# A nanobody against a Lactobacillaceae acyltransferase

A tryptophan stands out on one strand of the target, an acyltransferase from Lactobacillaceae. The nanobody's CDR3 loop lies along this strand, while its CDR2 and framework rest on nearby helices. Every structure and binding effect described here is a computational prediction, not a measurement.

Target sequence: MINLGTNGPPTKHDINSVLKTVGSKRQIFWINTRVPRHWQNTTNRLISQTAKKHANVHVVNWYRASKGHAGWFASDRVHVDLTGAIHYTHTLAAEIAKDLN

Starting nanobody: QVQLQESGGGLVQPGGSLRLSCSASGSDSIFPSMGWYRQALGKQRELVANITIYGITLYIDSVKGRFTISRDNAKNMVYLQMNSLKPEDTAVYFCNALELLGPHHGAFVLYWGQGTQVTVSS

Structure prediction before any mutation:
């Protein structure tokens, strides 16, 4: 299981490091998070702000897609179960398809 | 730098089969997500199938039951077995892969192959 967004918000240094490493020509897909943690909204805001400032950064809005779907999460309420993983993958793939057109 | 190379496209009759392959080279990274997209003439590129490193698959409805995506993690290969092909499956098929960036939380770089033509001639 990829541990996405479960270890706290990225720092501004982490964000800048990603942007510098990739440059402006490659497309970055940044998945936001739904976790029962106090830093959730800060993480999601930083991801959205980064996407607003950089045309090559695209938000994969898992937070919105997973709204109201507690059954997509394992008992720890952090990691997805099988159903959640299918929808997580769909959310990512749909964003990729959208940004190509 | 990651490079993706597709193979296995071609011309087939309706009802025929093809197997597409895609290799990822130029990185020791494991790719959490690999997939196949297609673009028919005059249309937008669309998802066909996706597979995660843990084997979770996703298919669009029009190919479900006919196409099978699989991967070989040791070789960084992804495959699309296409059975019961229809003229509507005619398109350029593109492999993609997502590379997870370092210690970053949920950021992926997307790589595309050059595409391979699949033509189903009635």
């Amino acid at each position: 299981m990829i541990n996405l967004g479960t270890n706290g918000p990225p720092t501004k240094h982490d964000i800048n490091s990603v942007l510098k490493t990739v440059g402006s020509k490659r497309q970055i897909f940044w998945i936001n998070t739904r976790v029962p943690r106090h830093w959730q909204n800060t993480t999601n805001r930083l991801i959205s702000q980064t996407a607003k400032k950089h045309a090559n950064v695209h938000v994969v809005n898992w937070y919105r897609a997973s709204k109201g779907h507690a059954g997509w999460f394992a008992s720890d309420r952090v990691h997805v179960d099988l159903t959640g993983a299918i929808h997580y993958t769909h959310t990512l793939a749909a964003e990729i398809a959208k940004d190509l057109n | 730098q990651v490079q993706l190379q597709e193979s296995g496209g071609g011309l087939v009759q309706p009802g025929g089969s093809l197997r597409l392959s895609c290799s990822a080279s130029g990185s020791d990274s494991i790719f959490p997500s690999m997939g196949w997209y297609r673009q028919a003439l005059g249309k937008q590129r669309e998802l066909v199938a996706n597979i995660t490193i843990y084997g979770i698959t996703l298919y669009i409805d029009s190919v479900k039951g006919r196409f099978t995506i699989s991967r070989d993690n040791a070789k960084n290969m992804v495959y699309l077995q296409m059975n019961s092909l229809k003229p509507e499956d005619t398109a350029v098929y593109f492999c993609n892969a997502l590379e997870l960036l370092g210690p970053h939380h949920g950021a992926f770089v997307l790589y595309w192959g050059q595409g391979t033509q699949v033509t189903v001639s009635s």

Numbering runs sequentially along each chain, without an antibody scheme. Replacements are always in the nanobody, and each design is compared with its parent, the best design so far.

## CDR3 along the target's strand

Are H105->W and L110->A, both in CDR3, likely to harm binding? No, they are likely beneficial. H105 lies against target N7 and P10, whereas tryptophan spreads over P10, D14, I15, V18 and W30, keeping the backbone hydrogen bond to W30. A110 gives up target I96 but retains F29 and the backbone bond to Q27. The broader ring may bury more nonpolar surface, though neither replacement is tested alone. This design becomes the parent.

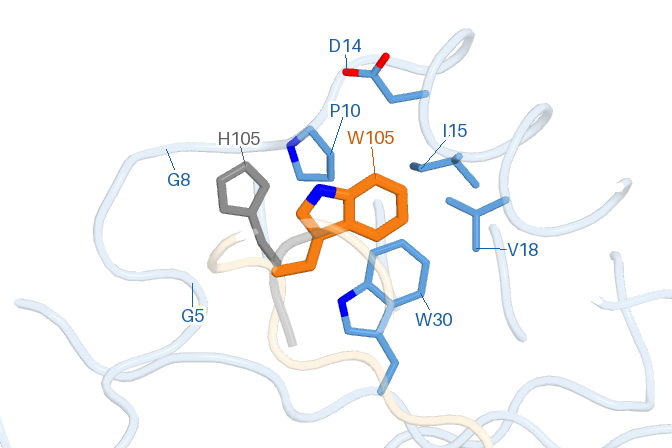
H105->W near target P10, V18 and W30, with the old side chain gray, the new one orange and target residues blue. Only one of the repeated predictions is pictured each time, with dashes for its possible hydrogen bonds; the description keeps to bonds found in a majority of the models.

Would G106->W in CDR3 be a gain or a loss for binding? A predicted loss. Tryptophan keeps glycine's backbone hydrogen bond with target I31 and adds contact with G5, but binder H104 loses its backbone bond to that same G5. The bulky ring probably disturbs the loop's fit.

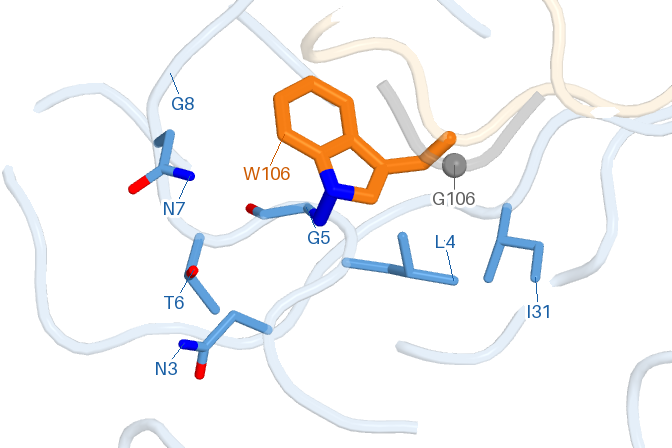
G106->W near target L4, G5 and I31.

How does a design with W105->H and A107->V bind compared with the parent? More weakly, by prediction. Histidine touches target L4 and N7 instead of the patch from P10 to W30, and the backbone bond to W30 goes. Valine meets target W30 just as alanine does. The lost ring coverage may matter in this version of CDR3, but the replacements are not separated.

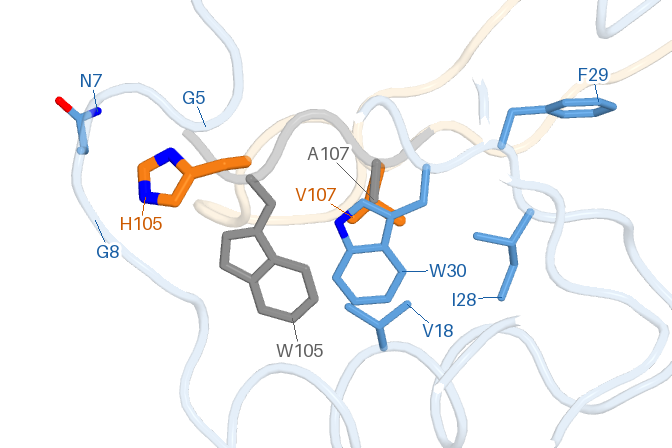
W105->H and A107->V near target N7, V18 and W30.

What would you expect F108->G to do to binding? Probably weaken it. This CDR3 phenylalanine rests on target L4 and I31, while glycine retains only the backbone bond with F29. Binder L98 and L101 also lose contacts. Removing the ring likely leaves a hydrophobic patch uncovered and makes the loop more flexible.

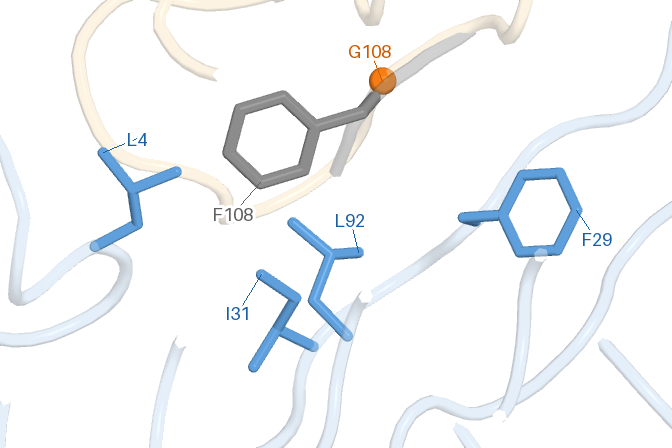
F108->G near target L4, F29, I31 and L92.

## The helices and the flanks of CDR3

Does combining N50->Y in CDR2 with L98->F, L101->D and A107->K in CDR3 make a stronger binder? No, it is predicted to be far weaker. In the parent, N50 touches target T89, L98 meets L92 and I96, L101 meets V18, V22 and I28, and A107 meets W30. The new design has no reliable placement, so its contacts are unknown. Charges facing nonpolar surfaces and crowding by larger rings are both plausible causes.

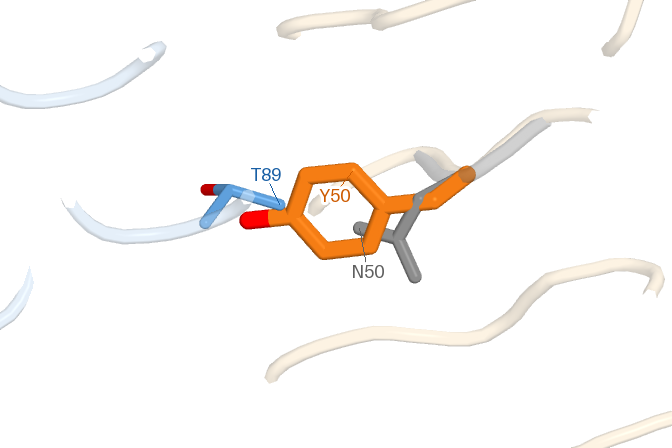
N50->Y beside target T89, with the variant laid onto the earlier design's pose.

With L58->R in CDR2 and L98->K, L101->F and Y111->L in CDR3, is binding tighter or looser? Far looser, in the model. R58 hydrogen-bonds to target H90 but leaves T89. K98 puts a charged side chain against target L92, A93 and I96. F101 trades target V18 and I28 for T21, and L111 loses R26. Lysine on a hydrophobic helix face seems costly, although any of these replacements could contribute.

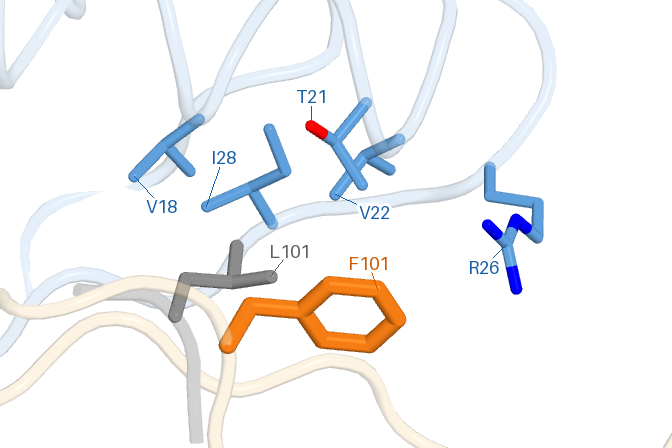
L101->F near target V18, T21, V22 and I28.

## The CDR3 tip and its neighbors

Are G102->L, G106->P and A107->V likely to hurt binding? No, together they are likely to help. G102 has no lasting contact, whereas leucine reaches target D14, V18 and W30. Proline keeps the backbone bond with target I31 and adds packing against L4 and I31. Valine extends from target W30 to V18. The group plausibly fills nonpolar gaps while stiffening the loop, and this design becomes the parent.

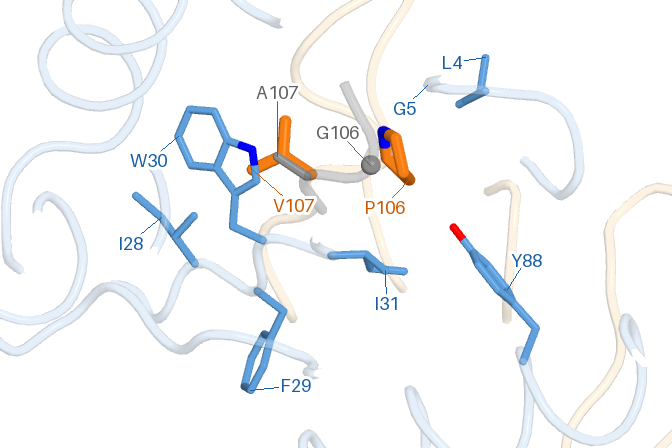
G106->P and A107->V near target L4, W30 and I31.

Would N50->G in CDR2 with Y111->W in CDR3 be a gain or a loss? Neither, the prediction says. Glycine gives up target T89, and tryptophan lies against R26 as tyrosine does. Unless the effects cancel, neither parental side chain seems essential. The parent stays.

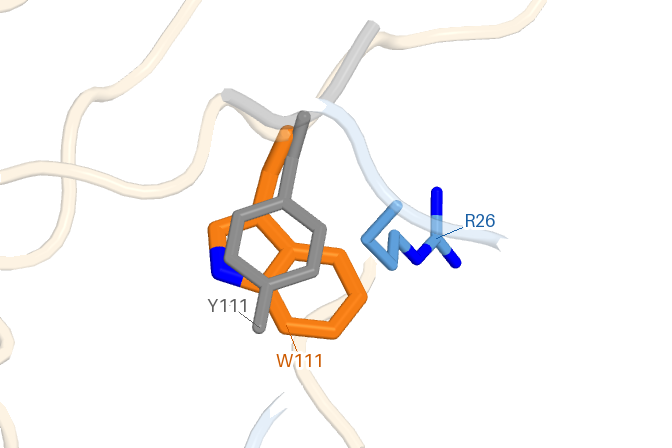
Y111->W beside target R26.

How does a design carrying H104->R, W105->H and V109->A in CDR3 compare? It is predicted to bind about as the parent does. R104 loses histidine's hydrogen bonds with target G5 and D14 and only grazes N3 and N7. H105 keeps just target P10 from a broad patch that includes W30 and W39, and A109 still meets R26. The contacts do not explain why so much can go at no apparent cost. The parent is kept.

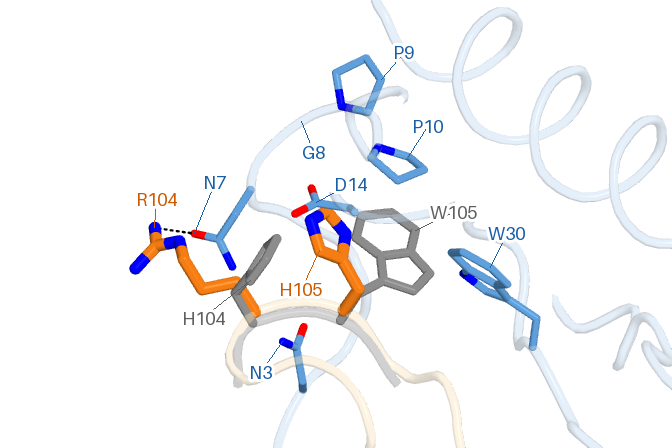
W105->H and H104->R near target N7, P10 and D14.

What should P106->A do to the strength of binding? Probably reduce it. Alanine meets the same target residues, L4 and I31, and keeps the backbone bond with I31, although binder L101 slips off target I28. With the local contacts so alike, proline's advantage may lie in its ring, which restricts the shape of CDR3.

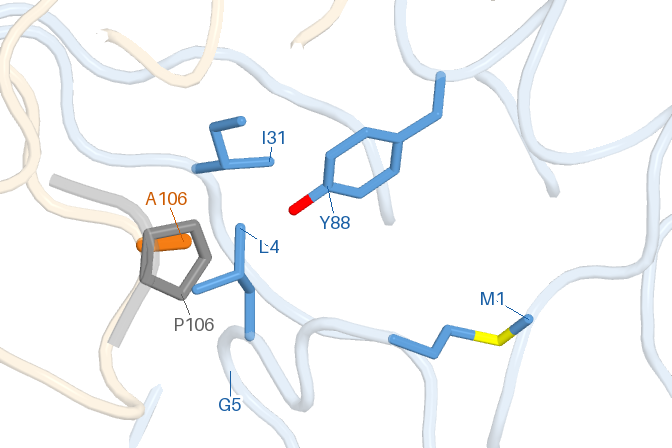
P106->A near target L4 and I31.

Do L100->F, L102->Y and F108->R in CDR3 give a stronger binder? No, the model makes it much weaker. Binder position 100 loses target L4, and Y102 keeps V18 but leaves D14 and W30. R108 retains target L92 and the backbone bond with F29, yet loses M1 and I31. Arginine seems a poor match for this nonpolar patch, though it cannot be blamed alone.

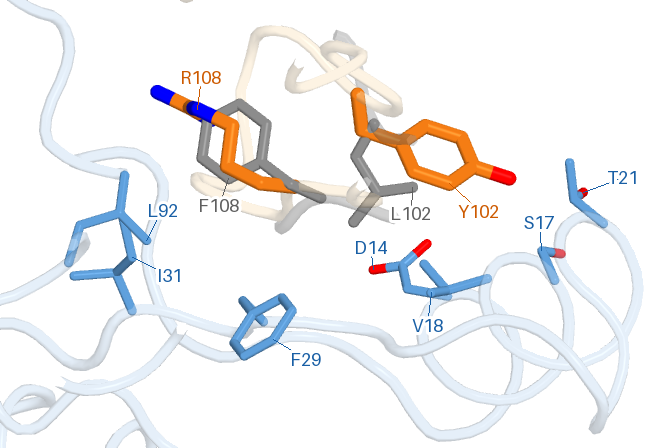
F108->R and L102->Y near target V18, F29, I31 and L92.

## The end of CDR3

Does Y111->P make binding tighter or looser? Neither; it is computed to stay about the same. Proline loses tyrosine's contact with target R26, which the binder's Q1 now touches, and binder A110 reaches target I96. An aromatic ring appears dispensable here. The parent is unchanged.

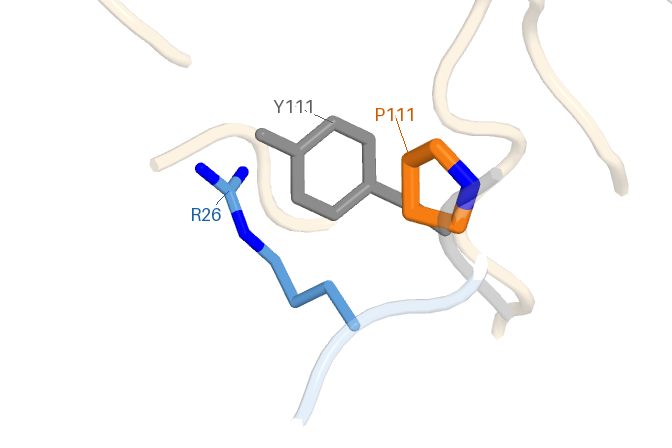
Y111->P beside target R26.

Is A110->F likely to be harmful to binding? Yes, likely very harmful. Alanine touches target F29, and phenylalanine adds I96 and a backbone hydrogen bond to R26. Farther along the loop, however, binder H104 and W105 lose their bonds to target D14 and I31. The ring may be too large for its place and shift CDR3, so added contacts need not mean a better fit.

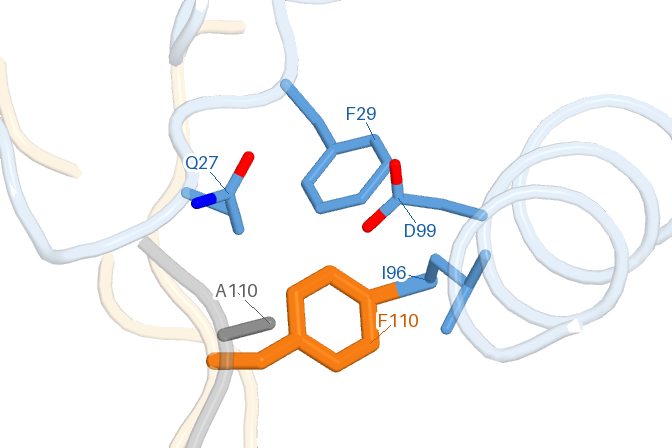
A110->F near target Q27, F29 and I96.

## CDR1, CDR2 and the CDR3 tip

Would L58->V in CDR2 be a gain or a loss? A predicted gain. Valine keeps leucine's contacts with target T89 and H90 and adds I86. Binder N50 now meets target A93, and Y37 hydrogen-bonds to that residue's backbone. The shorter, branched side chain may let this face settle closer to the helix. This design becomes the parent.

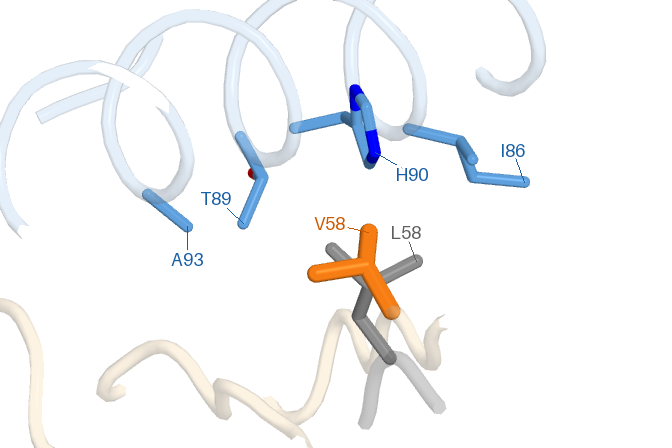
L58->V near target I86, T89, H90 and A93.

How does a design with V58->L in CDR2 and W105->G in CDR3 bind? Far more weakly than the parent, by prediction. Leucine gives up target I86. Glycine merely brushes target L4, G5, W30 and I31, where tryptophan covers G5, G8, P10 and T43. Undoing the valine's benefit probably explains part of the drop, and stripping position 105 of its side chain likely adds to it.

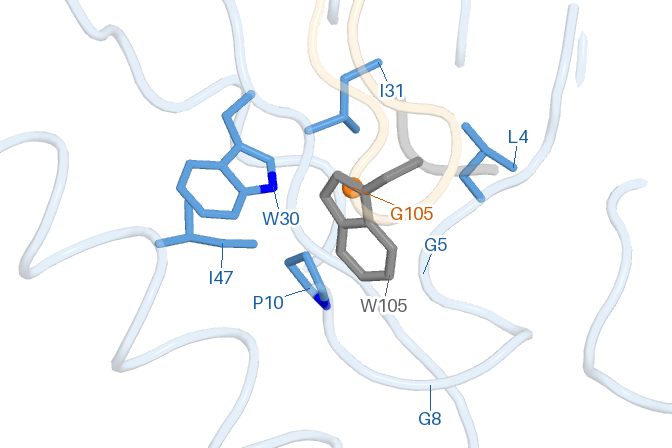
W105->G near target G5, G8, P10 and W30.

What would you expect from P32->F in CDR1, Y54->F in CDR2 and L102->Y in CDR3? Probably weaker binding. Position 32 trades target M1 for L92, and position 54 stays marginal, skimming I2 instead of M1. Y102 keeps target V18 and hydrogen-bonds to T21 but leaves D14, while neighboring L101 loses target V18 and V22. Tyrosine may displace that neighbor, though its effect is not isolated.

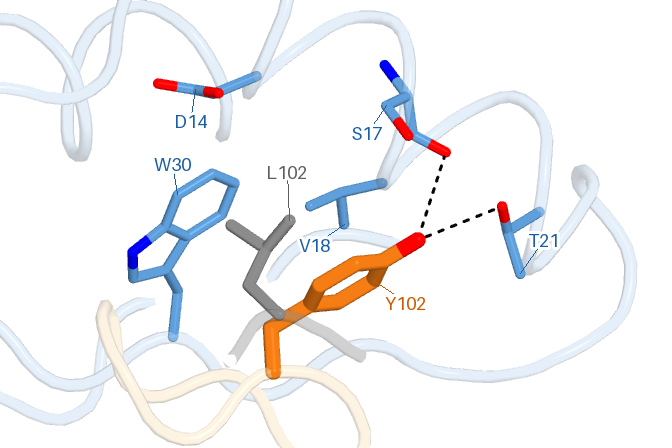
L102->Y near target D14, V18 and T21.

Is a design with Y54->I in CDR2 and L102->I and V107->E in CDR3 a stronger binder? No, it is expected to be far weaker. Position 54 loses a faint contact with target M1, and I102 meets D14 and V18 as leucine does. E107 keeps valine's partners, target V18 and W30, and adds a hydrogen bond to W30. Burying a negative charge there is the likeliest cost, since one bond may not repay the loss of surrounding water.

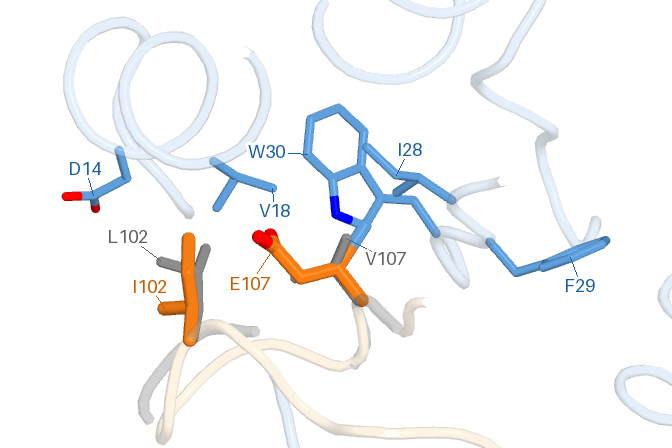
V107->E and L102->I near target D14, V18 and W30.

With P32->A and S33->N in CDR1, T52->Q in CDR2 and W105->H in CDR3, does the nanobody bind more tightly or more loosely? More tightly, the model predicts. A32 keeps target M1, N33 remains at the fringe near L92, and Q52 trades M1 and T89 for I2. H105 retains only target P10 from tryptophan's patch, while binder F108 exchanges target M1 for L92. These contacts offer no clear reason for the gain, and the replacements are carried forward as a group.

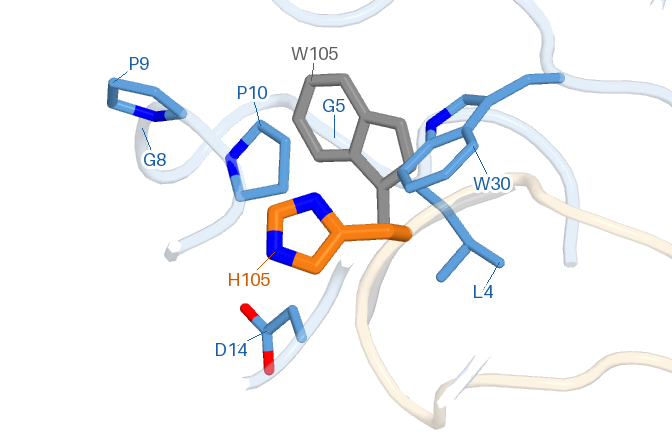
W105->H near target G5, G8 and P10.

## The whole interface

That last design is the best overall, with a confidently modelled interface and much stronger predicted binding than the starting nanobody. It carries P32->A, S33->N, T52->Q, L58->V, G102->L, G106->P, A107->V and L110->A, with position 105 back at histidine.

Final nanobody: QVQLQESGGGLVQPGGSLRLSCSASGSDSIFANMGWYRQALGKQRELVANIQIYGITVYIDSVKGRFTISRDNAKNMVYLQMNSLKPEDTAVYFCNALELLLPHHPVFVAYWGQGTQVTVSS

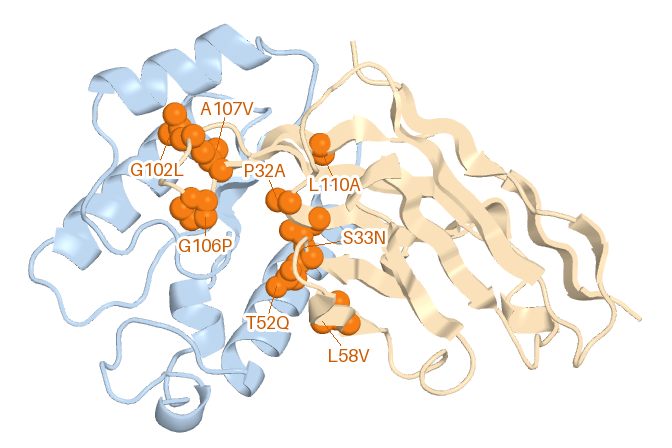
The final complex, with the target pale blue, the binder pale orange and side chains that differ from the start as orange spheres.

## What this target wants

The predictions favor a CDR3 that pairs its backbone with target Q27, F29 and I31 and covers the nonpolar surface on either side. Binder P106 appears to brace the loop, and F108 supplies a ring against target I31 and L92. Aliphatic L101, L102 and V107 cover the patch around target V18 and W30, although their support comes from combined replacements. Small alanine suits position 110. Position 105 accommodates histidine or tryptophan depending on the rest of the design, and position 111 is permissive.

On the helical face, the predictions favor compact V58 against target I86, T89 and H90. Binder L98 and the unvaried framework residues Y37 and W112 cover target I96.

They disfavor large aromatic rings at binder positions 106 and 110, and glycine at 108 and probably 105. Designs with tyrosine at 102, or a charge at 98, 101, 107 or 108, also fare worse, always alongside other replacements. Overall, the models favor snug nonpolar side chains on a well-braced loop over added bulk or buried charge.